The target is a possible RelE protein of a toxin-antitoxin stability system, or one domain of it. Its binding site combines strands, bearing both hydrophobic and charged side chains, with neighboring loops. The binder is a nanobody, numbered sequentially along its chain rather than by an antibody convention.

Target sequence: MKYDVEYSKTAVNTIKKMNSSTSKLIRTWIEKNLINTENPRIKGKALTSDLKGLWRYRVGDYRILAEIQDNKIVILILD

Starting nanobody: EVQLVESGGGLVQTGGSLRLSCTASGSLLRFVGLGWYRQVPGTQYELVAGITMLDRTNYEDSVKGRFTISRDNAKNTLYLQMNSLKPEDTGMYYCAGIDRSTARLSWGQGTQVTVSS

Predicted complex (target, then binder):
């Protein structure tokens, strides 16, 4: 099963405010590691064992907070 | 710092209902996940019900079909509707949220629910 990636409004707005090199680093990482992946959890860490589906990834000095639901990864927060 | 304040607890008979509220001092959208936890004194906290930023819910098996979590972002309030209450549901109920900035769990002060025979 392959996962699609979506971005929240908050995530889109954050990317738009980043400088071009940081934006490219983060988008390239997401494209390489999350888009069409069959294993969306391998590069991440669950935020809690209790509230399932909430995941965190690290890219350089930035965090990606995401919700994995059905066959989608929704990028919630980038900071 | 967003604070969470629970209300709506009390004493109720078996088979009764209660609605718990959790009001945030700021926007609930600060949290990527929210939940209700409960504890009987001397035991571990257990997640009773959770809701994510995308409205995905999950429930402890013992409360499925009886409890409903919901939120009203306009009122910055998280709810727990508790129906068909049993004495085993007695405990201190806490609202908790995963802060989007710190990724750490923030807790309320708790509200007591006591279900009598």
């Amino acid at each position: 099963m392959k996962y699609d990636v979506e971005y929240s409004k908050t995530a889109v707005n954050t990317i738009k405010k980043m400088n071009s090199s940081t934006s490219k680093l983060i988008r390239t990482w997401i494209e390489k590691n999350l888009i069409n992946t069959e294993n969306p959890r391998i590069k991440g860490k669950a935020l809690t064992s209790d509230l399932k589906g909430l995941w965190r990834y690290r890219v350089g000095d930035y965090r990606i907070l995401a919700e994995i639901q059905d066959n989608k990864i929704v990028i919630l927060i980038l900071d | 710092e967003v604070q969470l304040v629970e209300s709506g607890g009390g004493l109720v008979q078996t088979g009764g209902s209660l609605r718990l509220s959790c009001t945030a001092s700021g926007s609930l959208l600060r949290f990527v996940g929210l939940g209700w936890y409960r504890q009987v004194p001397g035991t571990q906290y257990e997640l009773v019900a959770g809701i994510t930023m995308l409205d995905r819910t999950n429930y402890e098996d013992s409360v499925k079909g009886r409890f409903t979590i919901s939120r009203d972002n306009a009122k910055n309030t998280l709810y727990l509707q508790m129906n068909s209450l049993k004495p085993e549901d007695t405990g201190m109920y806490y609202c908790a949220g995963i802060d989007r900035s710190t990724a750490r769990l923030s807790w309320g002060q708790g509200t007591q629910v006591t279900v009598s025979s």

The structures are models, and every gain, loss or retention of binding is computed, not measured.

Initially, the binder's CDR2 lies against the target's Leu54, Glu67, Gln69, Val74 and Leu76. CDR3 reaches target Thr48, Leu51, Arg63 and Ile77, while framework Tyr37 hydrogen-bonds to target Asp50. This design is the first running best, and each candidate is built from and compared with the running best of the moment.

Candidate 1 combines L54N in CDR2 with I98V in CDR3, and the predicted effect is strongly negative. Binder Leu54 rests on target Glu67, Val74 and Leu76, and Ile98 on target Thr48 and Leu51. Making one polar and shortening the other could weaken both patches, but the candidate has no reliable pose to confirm this.

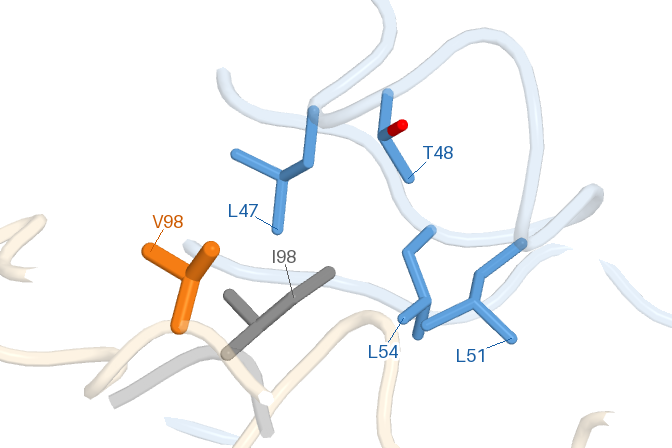
I98V overlaid on the earlier design's pose near target Thr48 and Leu51, with the old side chain gray, the new one orange and target residues blue. Dashes in these pictures mark polar contacts in a single prediction; the discussion ignores those that don't recur across predictions.

With T52P and I98Y, candidate 2 is a poorer predicted binder. Thr52 in CDR2 hydrogen-bonds to target Glu67, whereas proline has no donor. Tyrosine may also crowd the loop that Ile98 touches. Both explanations are tentative, since the binder cannot be placed with confidence.

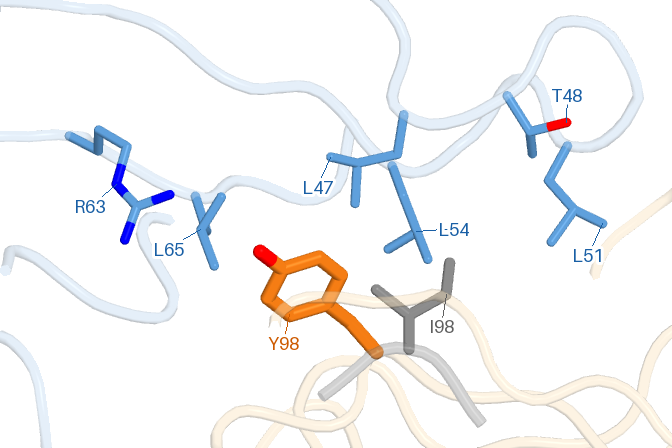
I98Y with target Leu47, Thr48, Leu51 and Leu54.

Candidate 3 carries T52V and L54Y, and the modelled interface deteriorates sharply. Valine keeps the shape of threonine but lacks a hydroxyl for target Glu67, and tyrosine demands more room than leucine. No dependable pose shows which matters more.

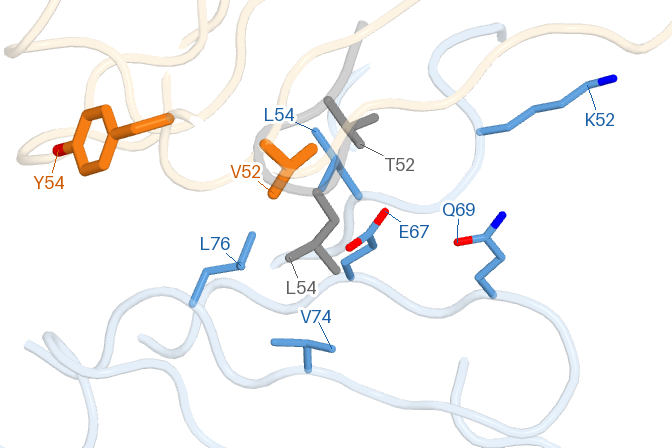
T52V and L54Y with target Glu67, Gln69, Val74 and Leu76.

Candidate 4, L54P with A103S, is computed to be highly unfavorable, and its orientation is uncertain. Ala103 in CDR3 only grazes target Leu47 and Arg63. Proline at 54 seems the likelier cause, because it removes a packing side chain and constrains the CDR2 backbone.

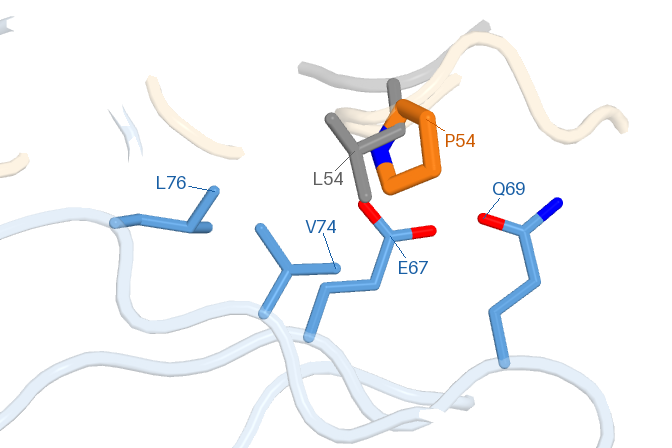
L54P overlaid on the earlier design's pose beside target Glu67, Val74 and Leu76.

Candidate 5 introduces L34W in CDR1 and R56Y in CDR2, and the modelled interface improves greatly. Trp34, like the leucine before it, merely brushes target Leu51. Tyr56 lies against target Gln69 as arginine did, perhaps offering a flatter, less mobile surface. Elsewhere, the Met53 backbone gains a hydrogen bond to target Glu67 and Ala103 settles on target Leu47, while Thr52 leaves target Leu54 and binder Leu54 leaves target Leu76. The benefit may therefore come from a reseating of the loops. Both substitutions pass into the new running best.

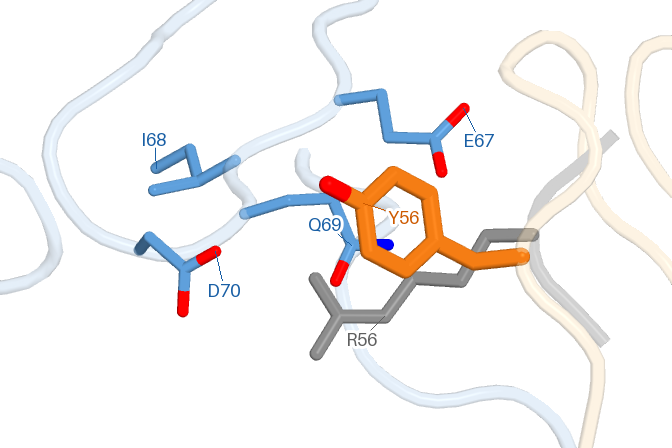
R56Y with target Glu67, Ile68, Gln69 and Asp70.

For candidate 6, N58W with S101D, the predicted effect is strongly negative. In CDR2, Trp58 loses the slight contact that asparagine had with target Asp50. In CDR3, Asp101 keeps the backbone hydrogen bond to target Arg63 and adds a salt bridge to it, but also approaches target Asp79. Repulsion there may offset the new attraction, and the Met53 backbone bond to target Glu67 is lost as well.

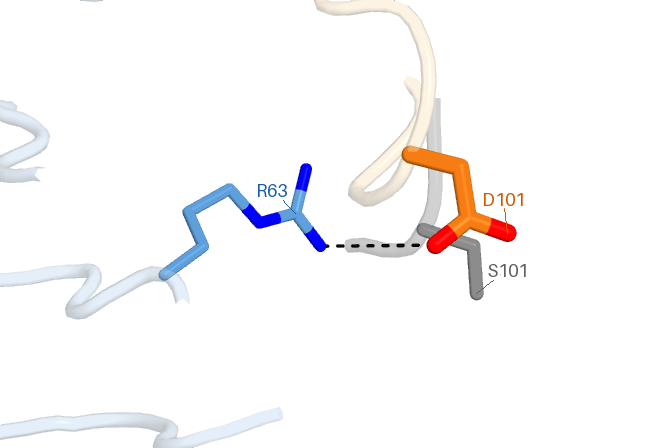
S101D beside target Arg63.

Candidate 7 pairs L29F with the reversion W34L, both in CDR1, and is a poorer predicted binder. Position 29 has no steady target contact before or after, and position 34 still just skims target Leu51. Yet binder Met53 and Leu54 both lose their backbone hydrogen bonds to target Glu67. Trp34 may support CDR2 indirectly, although an effect of Phe29 cannot be excluded.

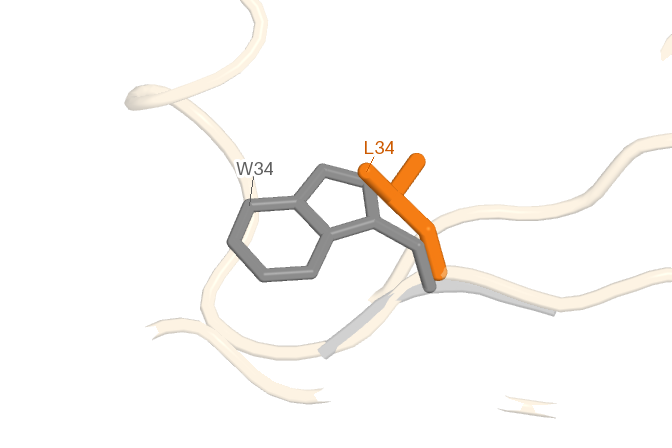
W34L, with no target residue near enough to be drawn.

The CDR1 substitutions V32F and G33R make candidate 8 a much poorer predicted binder, without a trustworthy pose. Val32 lightly touches target Leu47, Leu54 and Ile77, and Gly33 target Leu51 and Leu54. Two larger side chains, one charged, plausibly fit badly against this hydrophobic surface.

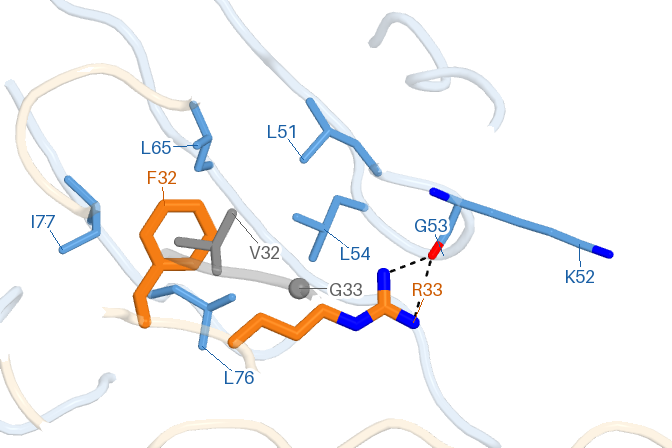
V32F and G33R with target Leu51, Leu54, Leu65 and Ile77.

In candidate 9, L54N joins S101D, and the modelled interface deteriorates severely. Asparagine is a poor chemical match for target Val74, which binder Leu54 covers, and aspartate again brings a negative charge to the residue that bonds with target Arg63. The pose is unresolved, so the actual contacts are unknown.

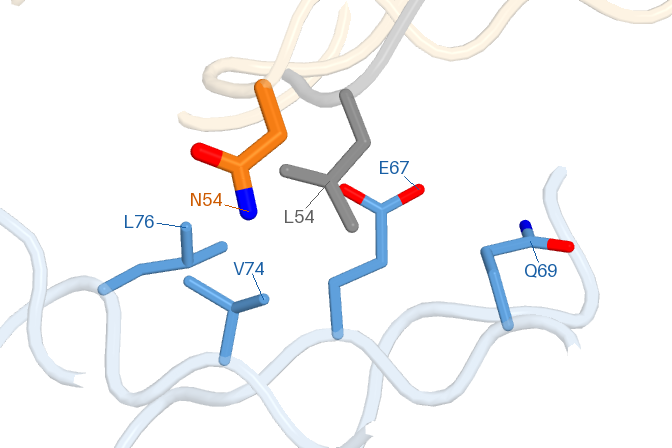
L54N with target Glu67, Gln69, Val74 and Leu76.

Candidate 10, G50D with R100K, is computed to be very unfavorable and yields no credible placement. Gly50 in CDR2 sits close to target Leu51, where a carboxylate could be costly to bury. Lysine retains the charge of Arg100 in CDR3 but may cover target Ile77 less well.

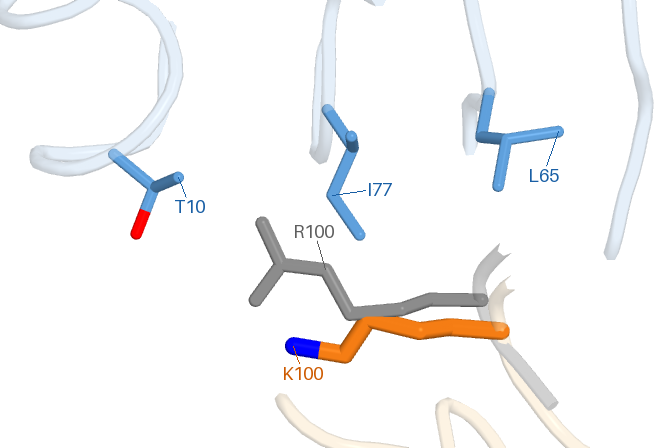
R100K with target Thr10, Leu65 and Ile77.

Candidate 11 brings M53W and R100Y, and the predicted effect is positive. Trp53 retains methionine's contact with target Leu76 and its backbone bond to Glu67, while extending to target Ser8 and Val74. Tyr100 covers target Leu65 as well as Ile77, and Thr52 gains contact with target Leu51. Both rings probably bury more of the hydrophobic strand surface, though their shares cannot be separated. This candidate becomes the running best.

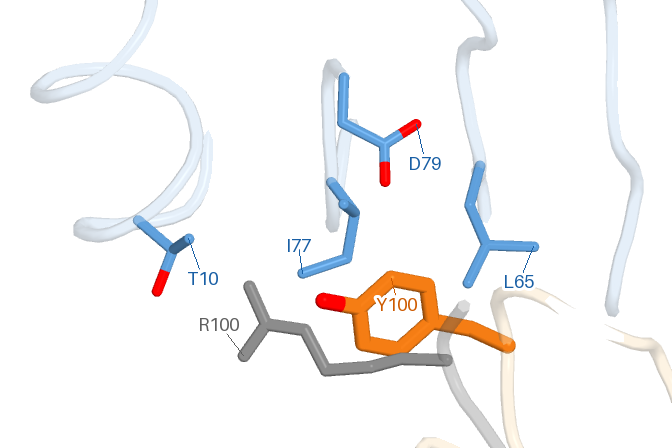
R100Y with target Thr10, Leu65, Ile77 and Asp79.

With I51P and L54I, candidate 12 is a far poorer predicted binder whose pose is undetermined. Binder Ile51 hardly meets target Leu51, so proline may act by distorting the start of CDR2. Isoleucine at 54 is still hydrophobic, but its branch next to the backbone could disturb the hydrogen bond to target Glu67.

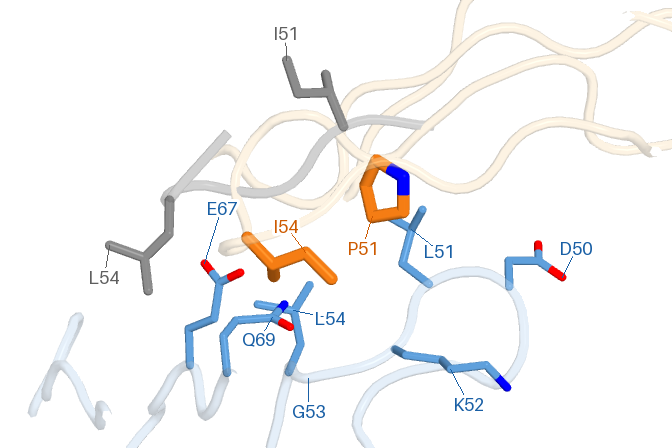
L54I and I51P overlaid on the earlier design's pose near target Leu51, Leu54 and Glu67.

Candidate 13 makes the substitutions Y56R and Y100V, with a large negative predicted effect. In the running best, Tyr56 lies on target Gln69 and hydrogen-bonds to Asp70. Arginine instead bonds to Gln69 and forms a salt bridge with target Glu67, while the backbone bonds from binder Trp53 and Leu54 to that glutamate vanish. Val100 keeps target Leu65 but exchanges Ile77 for Leu78. The salt bridge apparently fails to repay the loss of two rings and the backbone bonds.

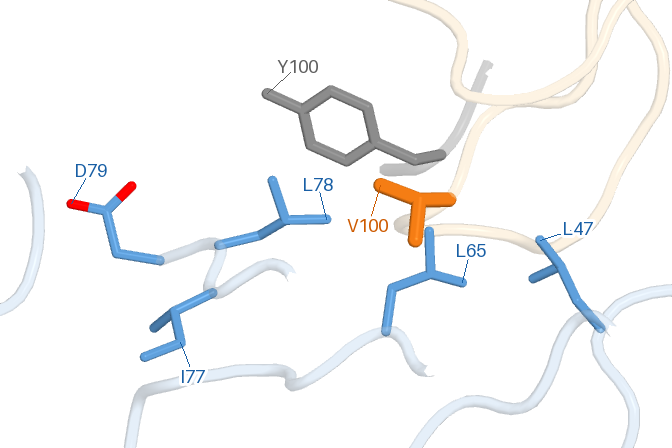
Y100V with target Leu65, Ile77 and Leu78.

Candidate 14, L54Y with S101N, is computed to be strongly unfavorable. Tyr54 preserves leucine's contacts, reaches target Lys72 and hydrogen-bonds to target Glu6, so its contacts do not explain the result. Asn101, however, loses the backbone bond to target Arg63, which may be the more important change.

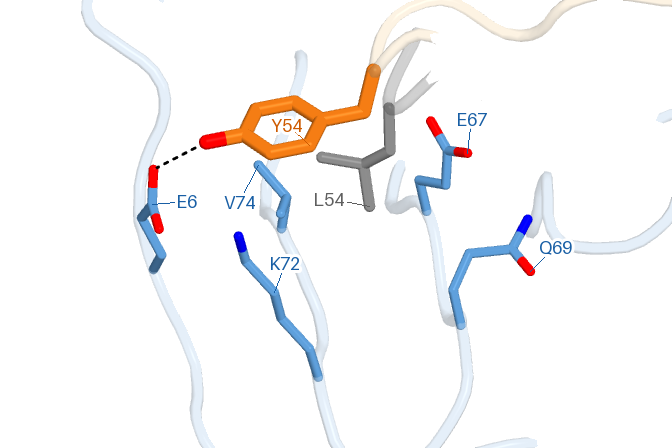
L54Y with target Glu6, Glu67, Lys72 and Val74.

When candidate 15 combines T52F and L54G, the modelled interface deteriorates greatly and no pose is convincing. Thr52 fits against target Leu51 and Glu67, where phenylalanine would add bulk and remove a hydrogen bond. Glycine at 54 leaves no side chain to cover target Val74.

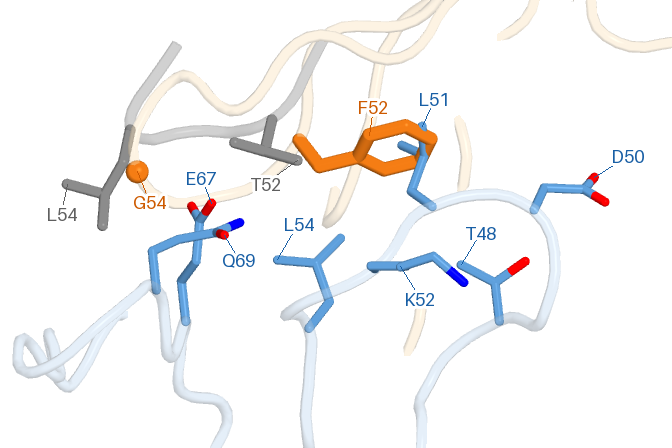
T52F and L54G overlaid on the earlier design's pose near target Leu51, Leu54 and Glu67.

Candidate 16 carries W53T and Y56S and is a much poorer predicted binder. Thr53 scarcely reaches target Leu76, giving up tryptophan's contacts with Ser8 and Val74. Ser56 hydrogen-bonds to target Glu67 and Gln69, but the backbone bonds from binder positions 53 and 54 to Glu67 disappear. Small polar groups seem unable to stand in for the broad aromatic surfaces.

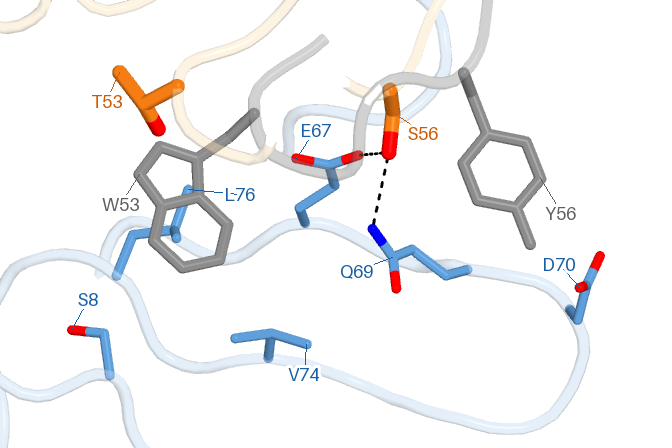
Y56S and W53T with target Glu67, Gln69, Val74 and Leu76.

For candidate 17, L54M with S101L, the predicted effect is neutral, and the running best is retained. Met54 keeps leucine's backbone bond and packing and adds target Gln69 and Lys72, while Tyr37 loses its packing against target Asp50. Leu101 maintains the bond to target Arg63, which is made by the backbone and need not require serine.

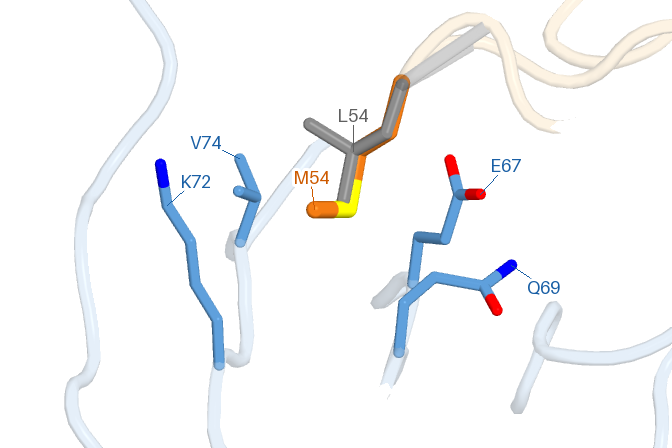
L54M with target Glu67, Gln69, Lys72 and Val74.

Candidate 18, T52N with W53P, is computed to be highly unfavorable. Asparagine changes the geometry of the group bonding to target Glu67. Proline removes both the ring covering target Val74 and Leu76 and the backbone NH available to Glu67. These are inferences from the running best, as the candidate has no well-defined pose.

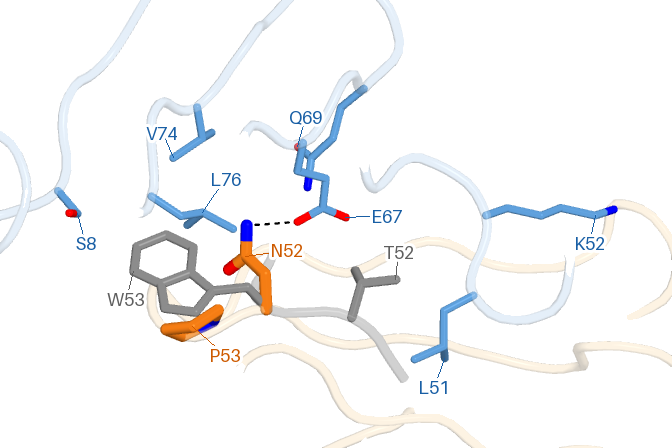
T52N and W53P with target Leu51, Glu67, Val74 and Leu76.

The best design overall is candidate 11, which carries L34W, M53W, R56Y and R100Y. It is a far better predicted binder than the starting nanobody, although its modelled interface is only moderately confident.

Final nanobody: EVQLVESGGGLVQTGGSLRLSCTASGSLLRFVGWGWYRQVPGTQYELVAGITWLDYTNYEDSVKGRFTISRDNAKNTLYLQMNSLKPEDTGMYYCAGIDYSTARLSWGQGTQVTVSS

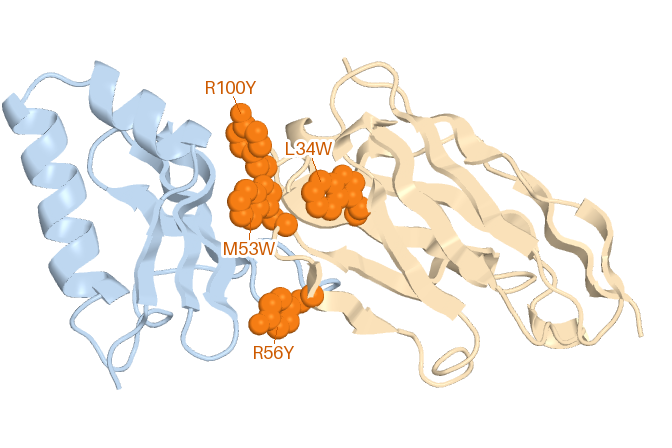
The final complex, with the target pale blue, the binder pale orange and the side chains that differ from the start as orange spheres.

Because the substitutions come in pairs, the preferences at single positions are inferred. The predictions favor a CDR2 that engages target Glu67 through Thr52 and the backbone of positions 53 and 54, with leucine or methionine at 54 covering target Val74. They favor aromatic side chains around this center: Trp53 over target Val74 and Leu76, Tyr56 beside target Gln69 and Asp70, and Tyr100 over target Leu65 and Ile77. Trp34 belongs to the favored set despite little direct contact. Hydrophobic Ile98 against target Leu47, Thr48 and Leu51, the bond from Tyr37 to target Asp50, and the bond from the backbone of serine or leucine at 101 to target Arg63 complete the interface.

The predictions disfavor proline at binder positions 51 to 54, replacement of Thr52, small residues in place of the interface rings, and bulk or charge at 32, 33 and 50. Added salt bridges to target Glu67 or Arg63 bring no net predicted gain in these candidates. What the models favor on this target is broad hydrophobic coverage with the backbone hydrogen bonds intact.